# Designing a minibinder for a SpoOB alpha-helical domain

The target is a SpoOB alpha-helical domain-containing protein from Planococcaceae, possibly one domain of it. Its site is helical, mixing hydrophobic and charged side chains.

Target sequence: MKTPMTVAQSLRHARHDFLNELQLIKMNLDLGRLDEVQAIIRTHGEAAVQMSRLSGLKMEKLEEWLLLSQWRYPEFRFHLSCQAVKAPVHLDGLYAETIEALIEAALEGTDPYEEYECFLTFSNEDSYFIAEIRLTGEWTEITVPETELEIVKACGPDGLNIAIRAQMEG

Starting 68-residue binder: MSEFEQIIKLAEEIVKKLKEKGDKPSLSDLYNILEAQADIMARDPDLDESEKEAIKKLEDLVEVAENL

Modelled complex:
């Protein structure tokens, strides 16, 4: 059973981490390490663009879950790619709950001495909104939550892929 | 000095230095970063008035840059 951080605790950690990153950028600027500054800012800027695209979908509960996920689930390093341009807002909470259930199920298979990569991709395919979760590495069976959303699970040599699908119009 | 105030001070200093160097691509990326962080900070349900004011300053920093 996992005891998650509260929203307030996660937001405090996010502030601490951001302050540290700004200090790192400032230090490299003061040392004249402009290539390092550009690399740091570029990497964080690309991540911010992905989150901004997600925010434009108006999936507020899903967005909040993703913003806090790296502090709530430190076992995983989350990578967001938002390719979707529209989303089924009426299913917002269901998507957030389904993704959370899958990540919590995956936690049961984690090794405390390892760090795991989790790639989250949101896309449109025809009239569907697809949330893909790719967990790299070797994974055993993960309990699929009971949900009204369609889940497709595929295991491969490069990891476990889980696609969560729904029609955008409901 | 609160973390909110330290973030604003550092953000302003970094923006100033990148402007002096003319590094427009880094400035553009930094503004995206600052806007995203302001959104995260604004989600705290327990913000006091000084914290809300700090977030507004961060948002203003981004808005001024976007109008240039």
């Amino acid at each position: 059973m996992k005891t998650p951080m509260t929203v307030a605790q996660s937001l405090r950690h996010a502030r601490h981490d951001f302050l540290n990153e700004l200090q790192l950028i400032k230090m490299n600027l003061d040392l004249g390490r402009l290539d390092e500054v550009q690399a740091i800012i570029r990497t964080h800027g690309e991540a911010a663009v992905q989150m901004s695209r997600l925010s434009g979908l108006k999936m507020e509960k899903l967005e909040e879950w993703l913003l806090l996920s790296q502090w709530r689930y430190p076992e995983f390093r989350f990578h967001l790619s938002c390719q979707a341009v529209k989303a089924p807002v009426h299913l917002d909470g269901l998507y957030a709950e389904t993704i959370e259930a899958l990540i919590e199920a995956a936690l049961e298979g984690t090794d405390p001495y390892e760090e795991y990569e989790c790639f989250l991709t949101f896309s449109n395919e025809d009239s569907y909104f697809i949330a893909e979760i790719r967990l790299t590495g070797e994974w055993t069976e993960i309990t699929v939550p009971e949900t009204e959303l369609e889940i497709v699970k595929a295991c491969g040599p490069d990891g476990l892929n889980i696609a969560i699908r729904a029609q955008m119009e409901g | 000095m609160s973390e909110f105030e330290q973030i604003i001070k550092l953000a302003e200093e970094i923006v100033k230095k990148l402007k002096e160097k003319g590094d427009k691509p880094s400035l553009s990326d930094l503004y995206n970063i600052l806007e995203a962080q302001a959104d995260i900070m604004a989600r705290d349900p327990d913000l006091d008035e000084s914290e809300k004011e700090a977030i507004k300053k961060l948002e203003d920093l981004v808005e001024v840059a976007e109008n240039l």

Every structure and outcome here is computed, and none has been tested experimentally. Each candidate makes replacements in the current lead, initially the starting binder, and is compared with it.

## Ala36Val

Q: What does Ala36Val do in the binder's second helix?

A: It is predicted to strengthen binding and is kept. Alanine only grazes target Ala48, whereas valine rests against Ala48 and Met51, probably filling spare hydrophobic space.

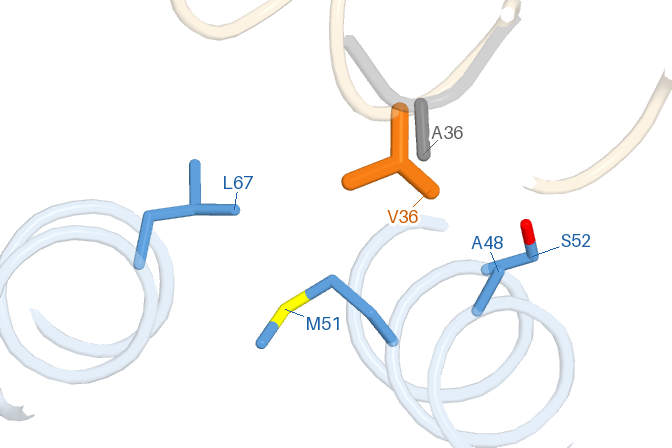
Ala36Val near target Ala48 and Met51, with the old side chain gray, the new orange and target residues blue. In every panel, a dashed line is a polar contact in that particular model; a bond that most other predictions lack is treated as absent in the text.

## Gln37His

Q: How does Gln37His fare next door?

A: Predicted binding is about the same, so the current lead stays. Either side chain lies against target Phe18, which gains binder Met41 as a neighbour but loses binder Ile33.

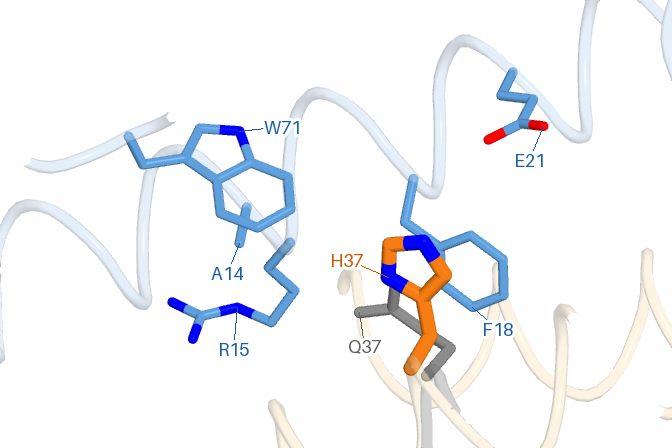
Gln37His near target Phe18 and Trp71.

## Lys17Arg and Asp29Tyr

Q: What follows from Lys17Arg in the first helix and Asp29Tyr in the second?

A: This better predicted binder becomes the current lead. Arginine keeps lysine's contact with target Leu29, adding a hydrogen bond to its backbone and a salt bridge to Asp30. Tyrosine trades a salt bridge with target Arg42 for broader packing that takes in Arg42, Glu46 and Val49. Either replacement could explain the gain.

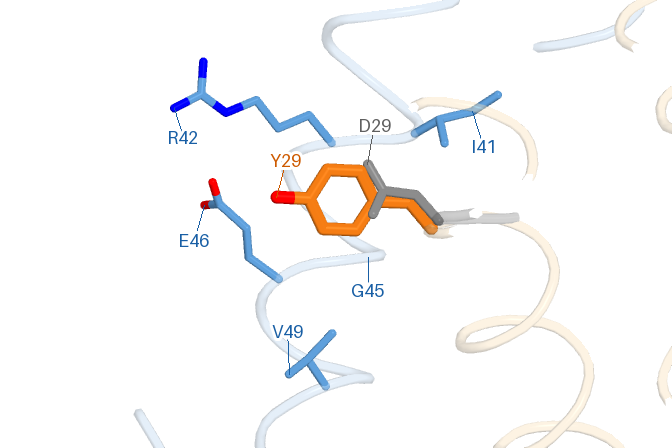
Asp29Tyr near target Arg42, Glu46 and Val49.

## Ile14Leu and Leu34Met

Q: Do Ile14Leu and Leu34Met, one in each of these helices, matter?

A: The pair is predicted to be harmless but is not kept. Position 14 exchanges target Leu29 for Lys26, while methionine loosens the contact with target Phe18.

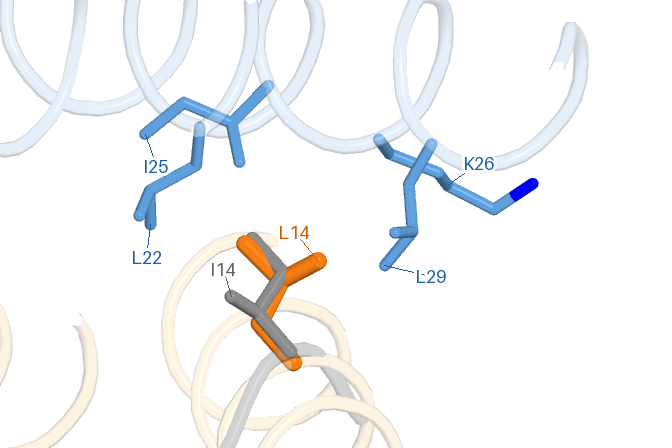
Ile14Leu near target Leu22, Ile25, Lys26 and Leu29.

## Glu3Leu

Q: What if Glu3Leu removes a charge early in the first helix?

A: The candidate is level by the score, and glutamate stays. A salt bridge to target Arg15 and a hydrogen bond to His16 give way to packing against both, which may compensate.

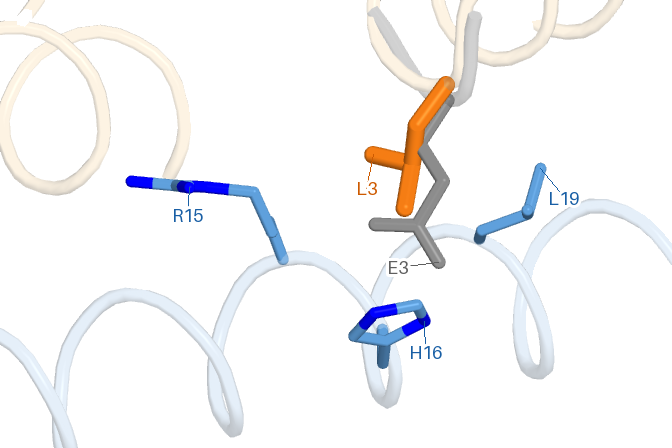
Glu3Leu near target Arg15, His16 and Leu19.

## Tyr29Asn and Arg43Met

Q: What do Tyr29Asn and Arg43Met do in the second helix?

A: Predicted binding hardly moves, and neither is adopted. Asparagine retains only target Ile41 and Gly45 from tyrosine's partners. Methionine loses the salt bridge to target Glu64 but reaches Leu68. The effects may cancel, or both may be small.

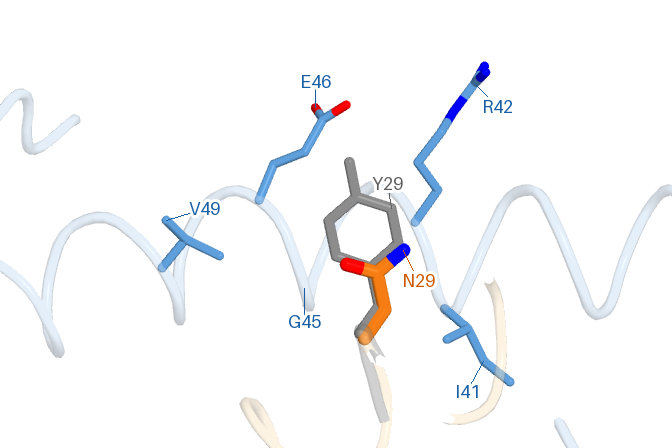
Tyr29Asn near target Ile41, Gly45 and Val49.

## Phe4Met

Q: How does Phe4Met, in the first helix, compare?

A: It is about as likely to bind, by the model, so phenylalanine stays. Both side chains lean on target Arg15, suggesting that the ring is optional.

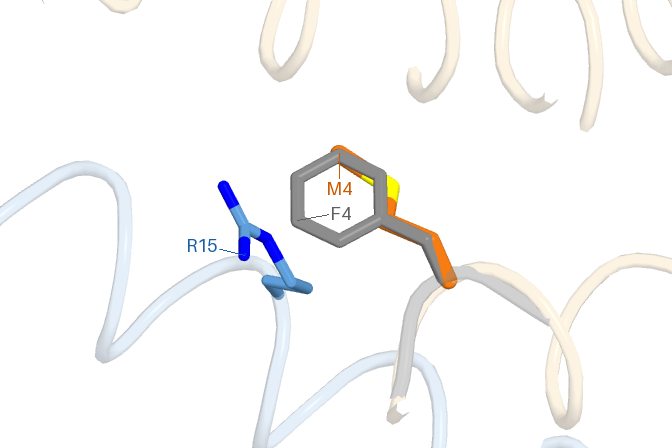
Phe4Met near target Arg15.

## Asp23Glu, Ile33Val and Arg43Lys

Q: What about Asp23Glu in the loop, with Ile33Val and Arg43Lys in the second helix?

A: They are predicted to weaken binding and are dropped. Glutamate preserves the hydrogen bond to target Gln38, but the smaller valine loses target Ile41 and Gly45. Lysine gives up target Leu67 and the salt bridge to Glu64. Thinner packing is a plausible cause, though no replacement is tested alone.

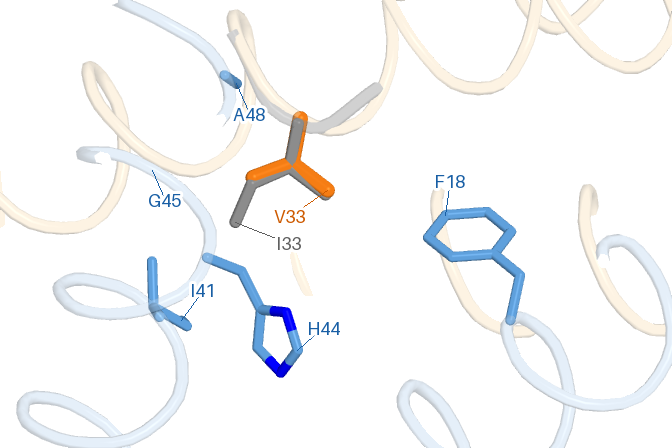
Ile33Val near target Phe18, Ile41, His44 and Gly45.

## Glu13Gln

Q: Does Glu13Gln, in the first helix, make a difference?

A: It is predicted to be neutral and is left out. Glutamine still touches target Lys26 and removes a negative charge near Asp30, so that repulsion probably costs little.

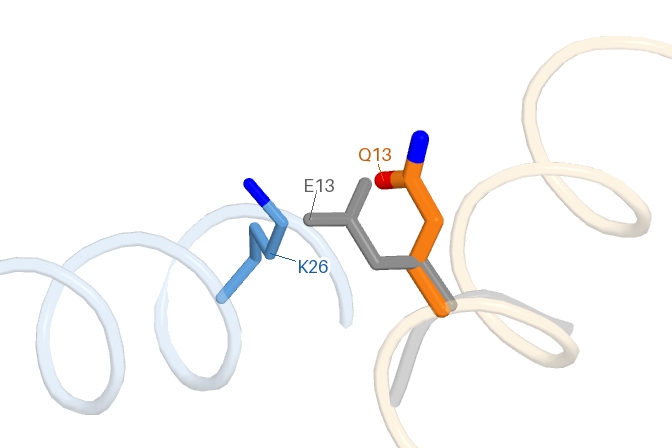
Glu13Gln near target Lys26.

## Lys9Ala and Lys21Ala

Q: What happens when Lys9Ala and Lys21Ala shorten two first-helix side chains?

A: Modelled binding holds steady, and the current lead stands. Position 9 has no lasting target contact either way, and binder Lys21's lost contact with target Leu34 appears dispensable.

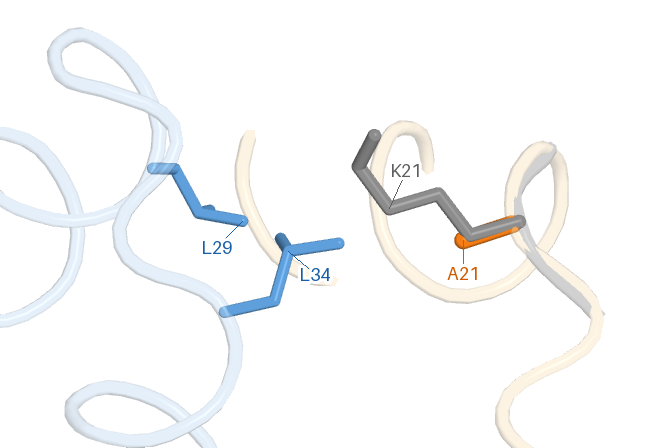
Lys21Ala near target Leu29 and Leu34.

## Leu10Glu, Ile33Leu and Gln37Arg

Q: How do Leu10Glu, Ile33Leu and Gln37Arg fare across the two helices?

A: They make a poorer predicted binder and are discarded. Glutamate forms a salt bridge with target Lys26, and arginine with target Glu21. Position 33, however, loses target Phe18, Ile41 and Gly45 while gaining Glu21. Lost packing, or the cost of placing charges beside hydrophobic residues, may outweigh the bridges.

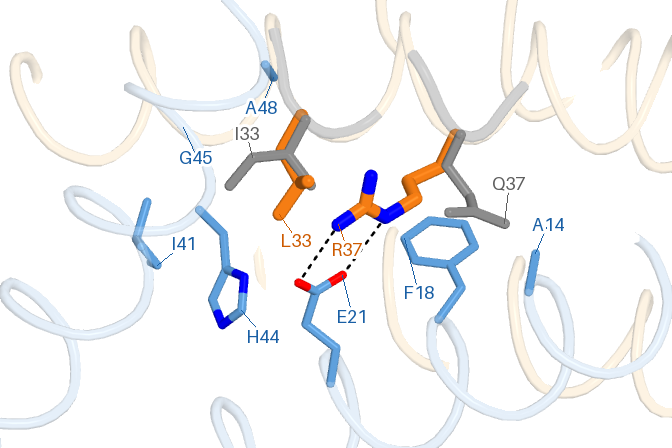
Ile33Leu and Gln37Arg near target Phe18, Glu21 and Ile41.

## Leu10Ile and Asp39Asn

Q: What comes of Leu10Ile in the first helix and Asp39Asn in the second?

A: By the score it is roughly a tie, so neither is kept. Isoleucine holds target Leu22 and Lys26 but loses Gln23. Asparagine replaces a like-charge pairing with target Glu63 with a hydrogen bond.

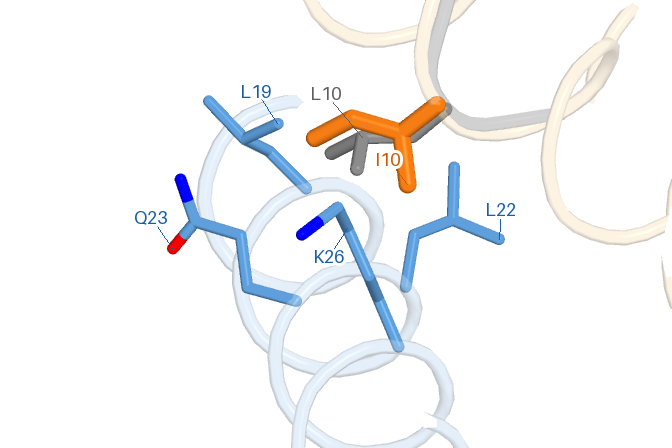
Leu10Ile near target Leu22, Gln23 and Lys26.

## Gln6Met and Gln37His

Q: What if Gln6Met in the first helix accompanies Gln37His?

A: Little changes in predicted binding, and both glutamines stay. Position 6 meets target Leu19 either way. Histidine now reaches target Trp71 as well as Phe18, without evident benefit.

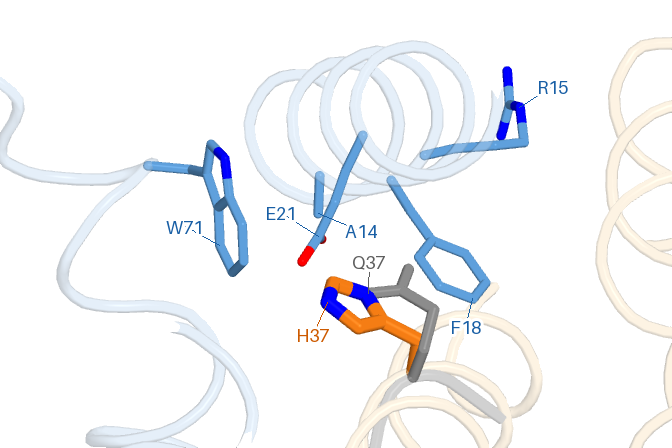
Gln37His near target Phe18 and Trp71.

## Gln37His, Asp39Lys and Arg43Met

Q: What do Gln37His, Asp39Lys and Arg43Met do together in the second helix?

A: They are predicted to be helpful, and all enter the current lead. Lysine turns repulsion from target Glu63 into a salt bridge and hydrogen-bonds to Ser55. Histidine adds target Trp71, while methionine trades the bridge to target Glu64 for contact with Leu68. Those two replacements appear in earlier neutral candidates, so the charge reversal may be decisive, but it is never isolated.

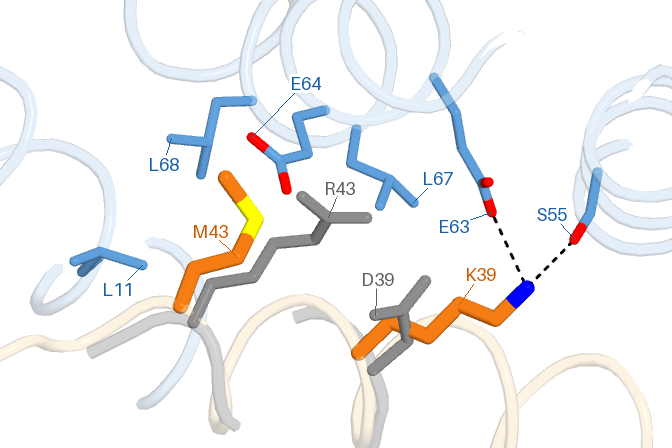
Arg43Met and Asp39Lys near target Ser55, Glu63, Glu64 and Leu68.

## Glu3Pro and Leu34Pro

Q: How does the binder respond to Glu3Pro and Leu34Pro, both in helices?

A: It is far less likely to bind, by the model, and both are rejected. The binder cannot be placed reliably, so contacts offer no explanation. Proline lacks the backbone hydrogen that helices rely on, and may disrupt the second helix where leucine meets target Phe18.

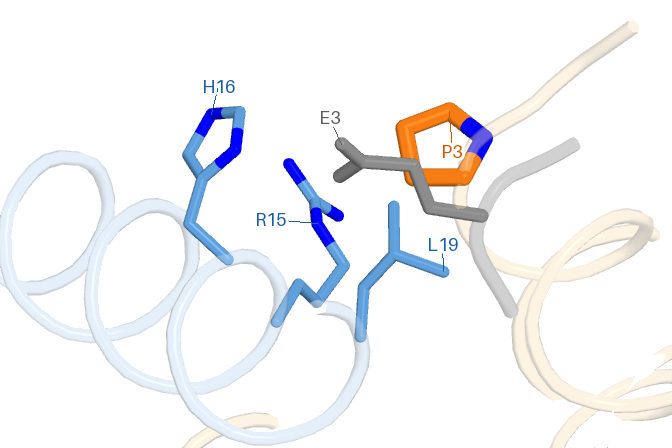
Glu3Pro near target Arg15, His16 and Leu19.

## Asp44Ser

Q: What does Asp44Ser do in the loop after the second helix?

A: Predicted binding is essentially unchanged, so aspartate remains. Aspartate rests against target Leu11, whereas serine only brushes Leu11 and Arg15, suggesting a minor contact.

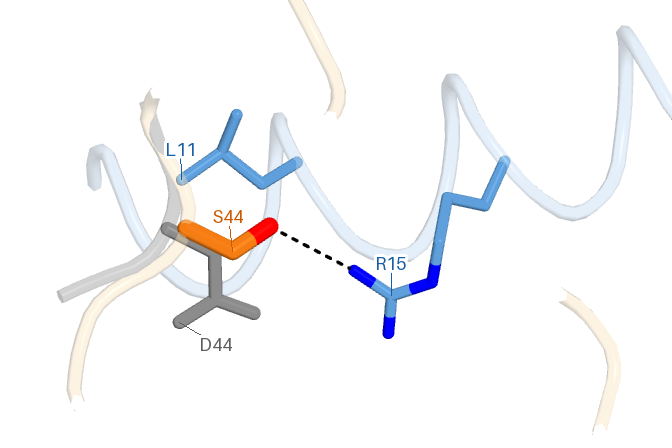
Asp44Ser near target Leu11 and Arg15.

## What this target wants

The best design carries Lys17Arg, Asp29Tyr, Ala36Val, Gln37His, Asp39Lys and Arg43Met. It is a far better predicted binder than the start, with a confidently modelled interface.

Final sequence: MSEFEQIIKLAEEIVKRLKEKGDKPSLSYLYNILEVHAKIMAMDPDLDESEKEAIKKLEDLVEVAENL

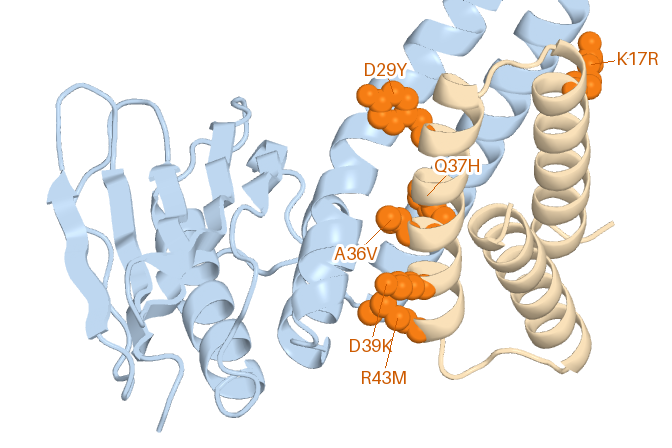
The final complex, with the target pale blue, the binder pale orange and replaced side chains as orange spheres.

The predictions favor two helices with a hydrophobic face. In the first, binder Ile7, Leu10 and Ile14 cover the target helix from Phe18 to Leu29. In the second, binder Ile33 sits against target Ile41, His44 and Gly45, and binder Val36 meets target Ala48 and Met51. Valine there is the only gain traced to a single replacement.

Around this core, they favor two combinations. One is binder Arg17 facing target Asp30, with the broad ring of binder Tyr29, although that ring may be dispensable. The other is positive binder Lys39 facing target Glu63, with binder His37 and Met43 against aromatic and leucine side chains respectively.

Binder positions 3, 4, 13 and 44 tolerate the single replacements tried. From combined replacements only, the predictions argue against helical prolines, against shrinking or reshaping binder Ile33, and against pursuing salt bridges at the expense of core packing.